A binder for this site on endolysin has to cover a largely nonpolar helix with an uneven face. A bulky tryptophan projects near a low stretch of glycine and alanine, and charged arginines lie at the margins, so the problem is one of matching both shape and polarity.

The target sequence is: MQLPANVKRWLVAGALAIILPLTARFEGLRYKAYPDPALGWAVPTICYGHTKGVRQGDTATQAQCDAWLREDMTSAMNDVLRLVNVPISPDELAAYGDFVFNVGATKFASSTMLRKLNAGDHAGACAELSRWVYAGNEKLPGLVNRRAAVRAICEHRT

The starting design is a 65-residue helical minibinder: MSEYVDLVIEYVIGDPELGDEDREFAEAVAAGDPSALALFRKYGFDDEFLAEFKEKAAEALEEQQ

Predicted structure:
């Protein structure tokens, strides 16, 4: 389904207003560039997880961190909207935006979550968020908590 | 709801790159155009949001001109 461009802008705005505080809380904040926990300085990182153009030794202000979070989440939401073929609410876009922000568009694109959503099973798609709680074979309490909060948003349960 | 609607309006109408189509759509919703309202509702914007949006968006759009 092709989303009208003017509605898209409003839908993204509605979703950003819902999710940005939550994503900020789960990502944490660091004003100095740090190495990615898994990839090290091959992926220099700053603020709420921003990586584009970041170099070792970079620093940022709160205002810059906030701007990058909004930009990065907008990019994640655009990826969601490119892949979704059904109308979704600002709550659903907020939830799937956080998911893509956290795990990436490639995993979303191949997920059962997206297949259920594109088949019109909105409730089933929201429920799939609860399954994404592992790093390798380890269930992480932080991911359990994040996905539960995000699922509640997906289902309008806040 | 009031702070949410304010923030949503600022994200779109406060954008210096706001296009004519975005303005026309917002004006249509604010004026109660049935097709524009139906489209907003289709994407999950409820009547409480729309009532507050109609009041606030018209004012914000005039201030941009």
């Amino acid at each position: 389904m092709q989303l009208p461009a003017n509605v898209k802008r409003w839908l993204v705005a509605g979703a950003l207003a819902i999710i940005l505080p939550l994503t900020a809380r789960f990502e944490g904040l660091r004003y100095k560039a740090y190495p990615d926990p898994a990839l090290g300085w091959a992926v220099p990182t700053i603020c709420y997880g921003h990586t584009k153009g970041v170099r070792q030794g970079d620093t940022a202000t709160q205002a810059q961190c906030d701007a990058w979070l909004r930009e990065d989440m907008t990019s994640a939401m655009n990826d969601v909207l490119r892949l979704v073929n059904v109308p979704i609410s600002p709550d659903e876009l907020a939830a799937y935006g956080d998911f893509v922000f956290n795990v990436g568009a490639t995993k979303f694109a191949s997920s059962t979550m997206l297949r259920k959503l594109n088949a019109g099973d909105h409730a089933g798609a929201c429920a799939e968020l609860s399954r994404w709680v592992y790093a390798g074979n380890e269930k992480l309490p932080g991911l359990v908590n994040r996905r539960a909060a995000v699922r509640a948003i997906c289902e309008h349960r806040t | 709801m009031s702070e949410y609607v304010d923030l949503v309006i600022e994200y779109v109408i406060g954008d210096p790159e706001l296009g004519d189509e975005d303005r026309e759509f917002a004006e249509a919703v604010a004026a109660g155009d049935p097709s524009a309202l139906a489209l907003f509702r289709k994407y999950g914007f409820d009547d409480e949001f729309l009532a507050e949006f109609k009041e606030k968006a018209a004012e914000a759009l005039e201030e941009q001109q």

Every gain, loss or lack of change described here is estimated by computation rather than measured, as is every structure. Each design is made from, and compared with, the best so far, called the reference.

The first design changes Y to A at position 4 and F to Y at position 25, and is predicted to bind far worse. In the reference, Y4 of helix 1 lies against target G14, A17 and I18 and hydrogen bonds to the G14 backbone, while F25 of helix 2 covers target N6, V7 and W10. The variant cannot be placed reliably, and neither substitution can be blamed alone.

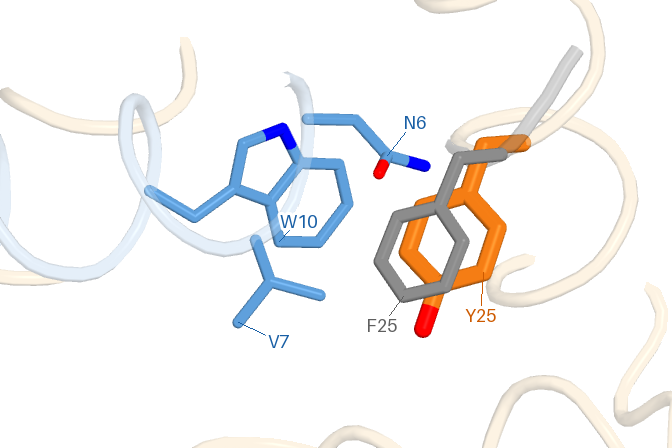
F to Y at position 25 beside target N6, V7 and W10, with the old side chain gray, the new one orange and target residues blue. These views use one predicted model apiece and draw its polar contacts as dashes; the text counts only contacts that most of the models share.

Changing K to V at position 42 ranks far lower. This helix 3 lysine rests against target P87, and with valine no dependable binding arrangement emerges. A short, branched side chain may both miss the proline and suit the helix poorly.

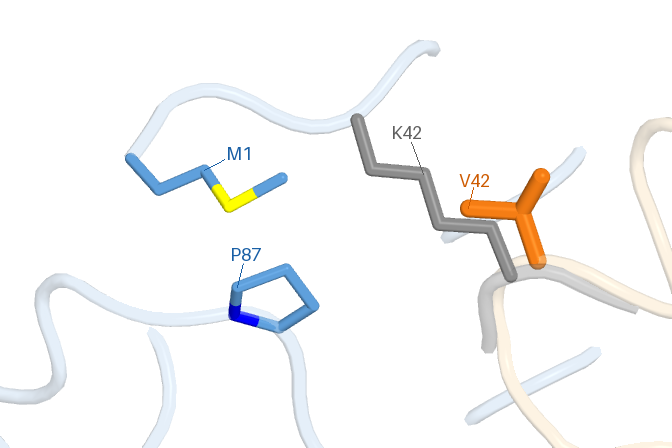
K to V at position 42, with target M1 and P87.

Together, V to L at position 12 and F to L at position 53 are predicted to be very harmful. V12 in helix 1 touches target R9 and W10, and F53 in helix 4 also meets W10. Reshaping two sides of the tryptophan's pocket may spoil the fit, but there is no trustworthy model to show how.

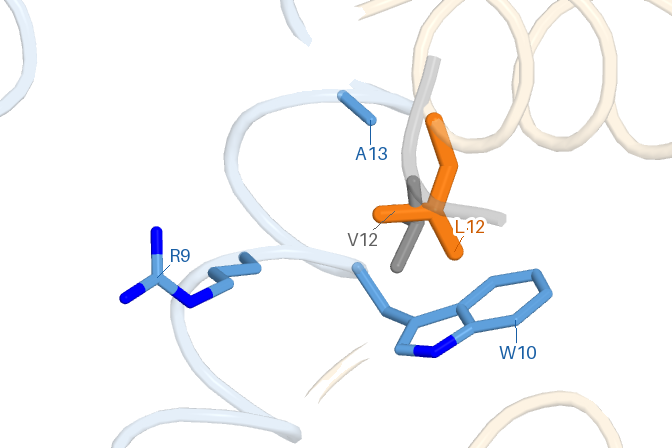
V to L at position 12, with target R9, W10 and A13.

Pairing V to T at position 12 with D to M at position 22 gives a poorer predicted binder. Threonine brings a hydroxyl to a nonpolar contact, and methionine cannot keep the salt bridge from D22, in helix 2, to target R9. Either could matter, and the variant's placement is uncertain.

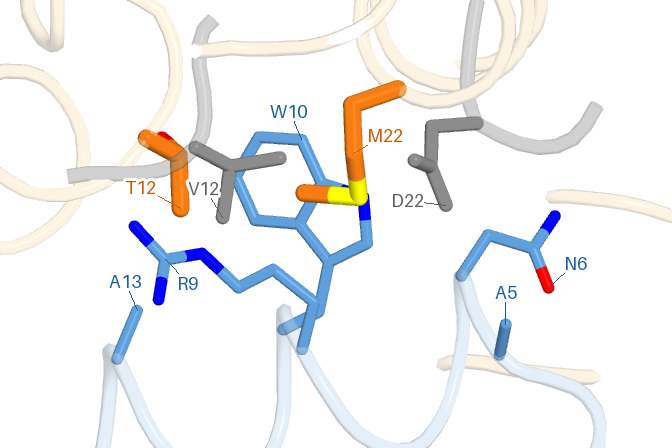
D to M at position 22 and V to T at position 12, with target A5, N6, R9, W10 and A13.

With L to K at position 7 and D to S at position 46, the design is predicted to bind better. K7 in helix 1 keeps leucine's contact with target A17. Loop residue D46 has no steady partner, whereas S46 hydrogen bonds to the backbone of target T158, which binder M1 and Y4 now also touch. The new bond is a plausible cause, though the substitutions are not separated. Both enter the reference.

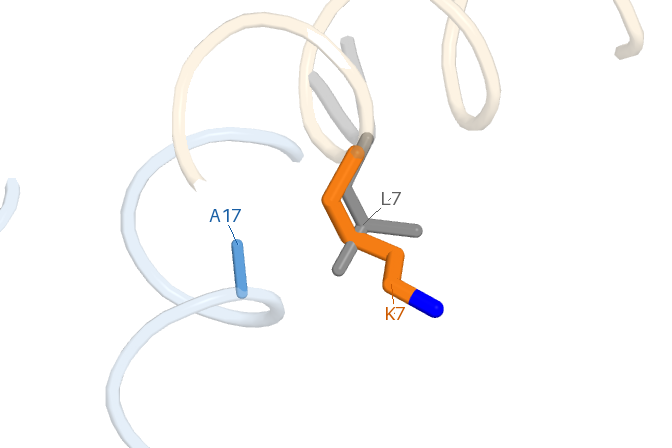
L to K at position 7, with target A17.

Changing S to Y at position 46 is predicted to be very harmful. The complex is no longer well defined, which suggests that a large ring cannot stand in for the small serine against the backbone of target T158.

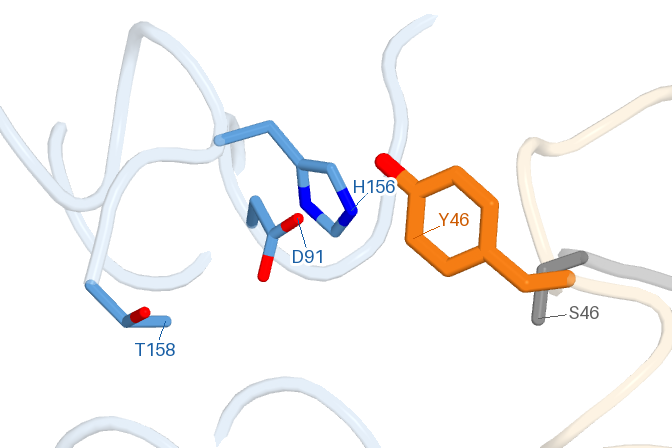
S to Y at position 46, with target D91, H156 and T158.

The design with Y to W at position 4 ranks lower. Tryptophan still covers target G14, A17, I18 and T158, but loses the hydrogen bond to G14. Binder V8, F25 and K42 also lose touch with target G14, V7 and P87, respectively, so the larger ring may shift how the binder sits.

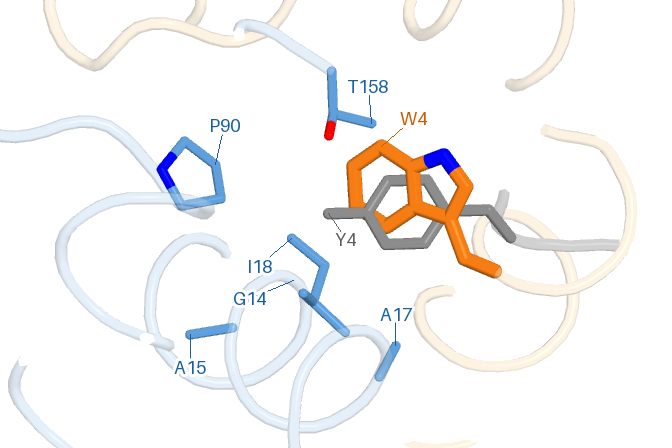
Y to W at position 4, with target G14, A15, A17, I18, P90 and T158.

Combining F to K at position 25 with F to V at position 45 makes a far poorer predicted binder, with no reliable placement. Both rings contact target W10 in the reference, and F45, in a loop, also reaches target L11 and P90. Lost aromatic packing is a likely cause, but this pair cannot apportion it.

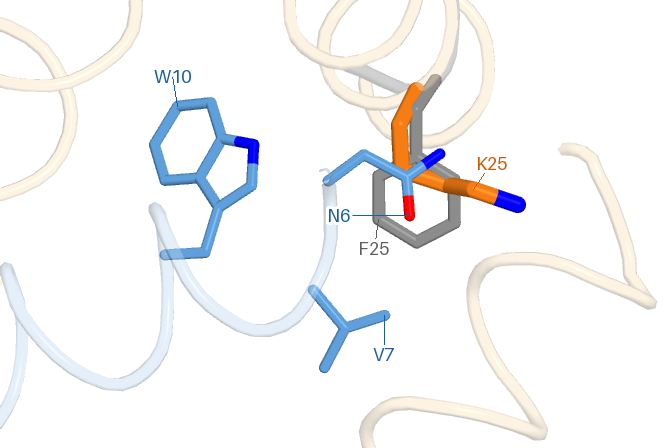
F to K at position 25, laid onto the earlier design's pose, with target N6, V7 and W10.

Changing Y to F at position 11 is predicted to be harmless, ranking about level with the reference. Either helix 1 ring lies against target A13, L16, A17 and R70, and a backbone hydrogen bond to R70 persists. Phenylalanine adds target L20. The hydroxyl appears dispensable, but the reference keeps Y11.

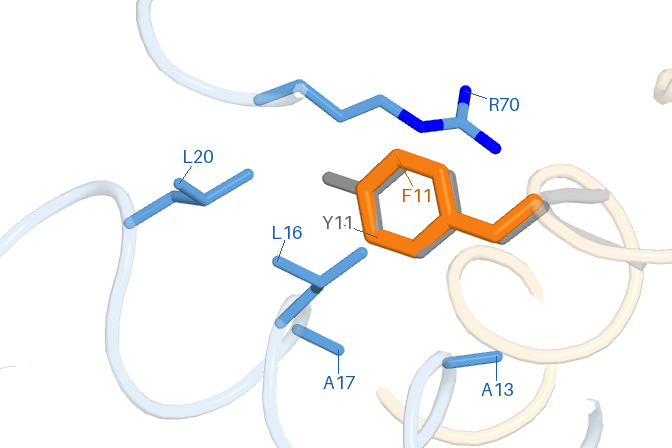
Y to F at position 11, with target A13, L16, A17, L20 and R70.

On its own, F to V at position 45 ranks far lower and yields no convincing complex. Valine is probably too short to span target W10, L11 and P90. This could account for the earlier result with K25, leaving the lysine's own effect unknown.

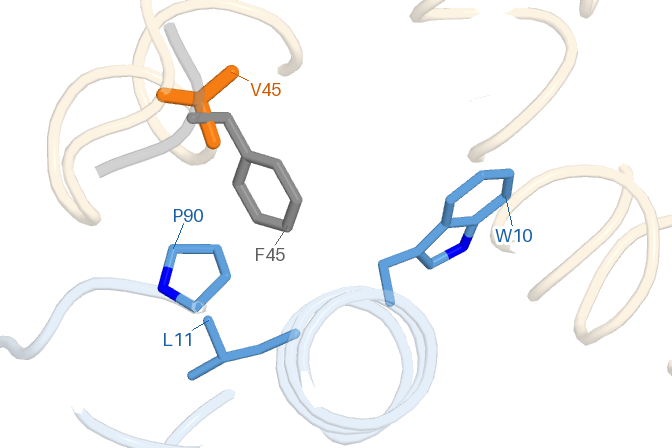
F to V at position 45, with target W10, L11 and P90.

The substitution of F to L at position 40 is predicted to be helpful. This helix 3 residue still meets target W10, while binder L18, V29 and Y43 gain contacts with target R9, W10 and L11, respectively. Binder Y4 loses its hydrogen bond, and V8 parts from target W10 and G14. Leucine may let its neighbors settle more closely around the tryptophan, and it is carried forward.

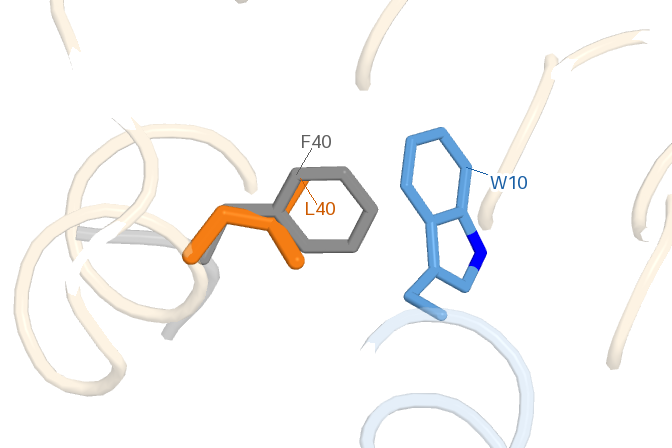
F to L at position 40, with target W10.

With F to Y at position 45, the design is predicted to bind worse. Tyrosine hydrogen bonds to the backbone of target W10 and G14, and binder Y4 regains its bond, but the ring at 45 loses target L11. The added bonds may not repay the lost packing and the cost of removing water from a hydroxyl.

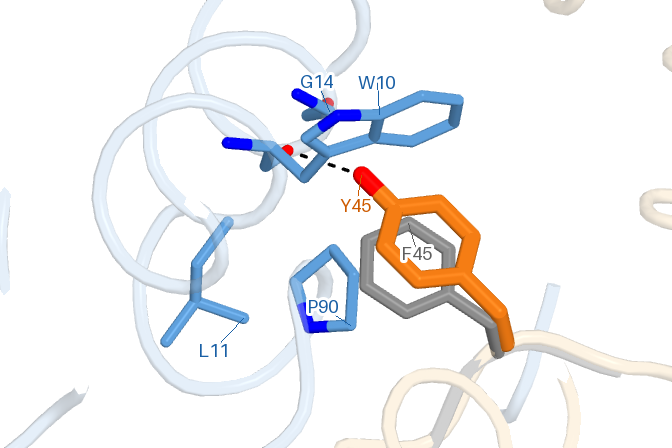
F to Y at position 45, with target W10, L11, G14 and P90.

A design carrying Y to Q at position 11 and V to T at position 12 ranks far lower. Q11 keeps target A13 and makes a backbone hydrogen bond to R9, but gives up L16, A17 and R70. T12 retains only target W10. Binder Y4 and D22 also lose packing against target A17 and R9, respectively. This face of helix 1 seems to need nonpolar bulk, though each substitution's share is unknown.

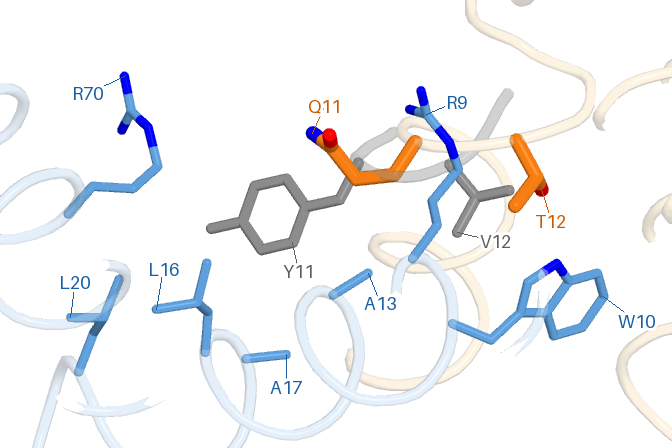
Y to Q at position 11 and V to T at position 12, with target R9, W10, A13, L16, A17, L20 and R70.

Made alone, V to L at position 12 gives a better predicted binder and becomes the reference. Leucine touches the same target R9 and W10, while binder Y4 recovers its bond to target G14, and Y11 gains target L20 and a backbone hydrogen bond to R70. The longer side chain may seat helix 1 better. Its earlier pairing with L53 may therefore have suffered from losing F53, although the reference has changed since.

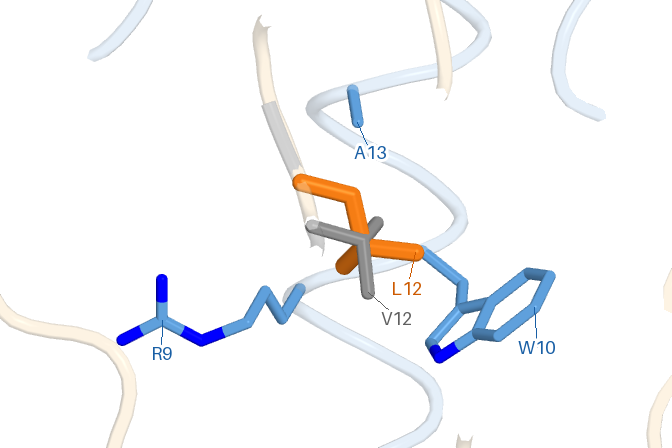
V to L at position 12, with target R9, W10 and A13.

Changing F to V at position 49 is predicted to be harmful. In helix 4, F49 reaches target W10, whereas valine touches target T158. Binder V8 and I9 gain contacts, but binder M1 and S46 lose theirs with T158, and K7 leaves target A17. The ring may support both the tryptophan's pocket and the nearby loop.

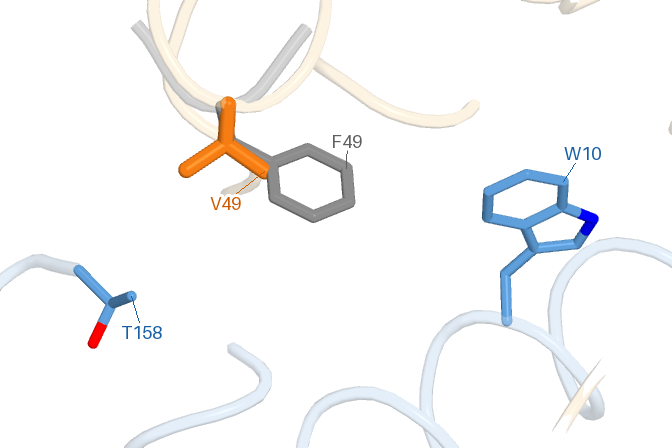
F to V at position 49, with target W10 and T158.

The design with L to Y at position 40 is predicted to bind far worse. Leucine sits against target W10, while the tyrosine variant finds no credible placement. Since phenylalanine also ranks below leucine, the space may be tight for a ring and less welcoming still to a hydroxyl.

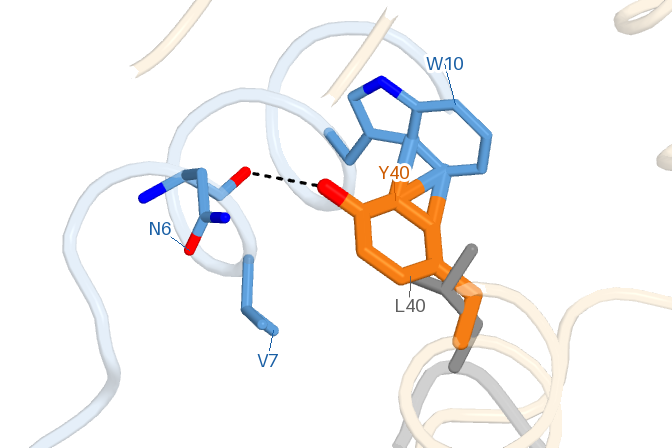
L to Y at position 40, with target N6, V7 and W10.

The best design overall carries K7, L12, L40 and S46, ranks far higher than the start, and has a confidently predicted interface: MSEYVDKVIEYLIGDPELGDEDREFAEAVAAGDPSALALLRKYGFSDEFLAEFKEKAAEALEEQQ

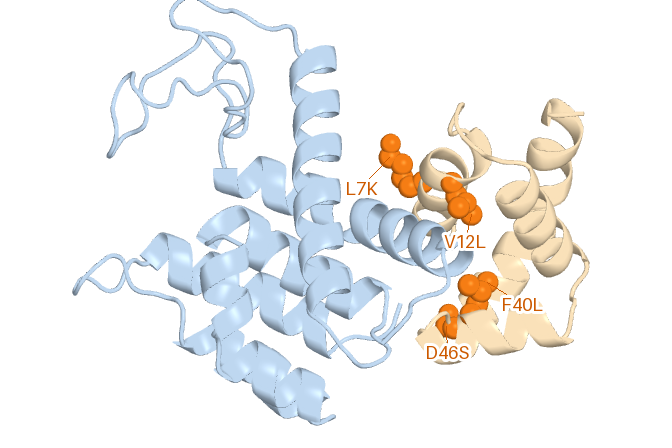
The whole final complex, with the target pale blue, the binder pale orange and side chains that differ from the start as orange spheres.

The predictions favor a fitted nonpolar pocket around target W10, with leucine at binder positions 12 and 40 and phenylalanine at 45 and 49. Binder F25 and F53 also line it, though neither is varied alone. Along the target helix, they favor tyrosine at binder position 4 and either tyrosine or phenylalanine at 11. At the edges, the favored design keeps K42, a small serine at 46 that bonds to target T158, and acidic D15 and D22 facing target R9. The changes to avoid are valine at 42, 45 or 49, tyrosine at 40, 45 or 46, tryptophan at 4, and polar replacements at 11 and 12 together.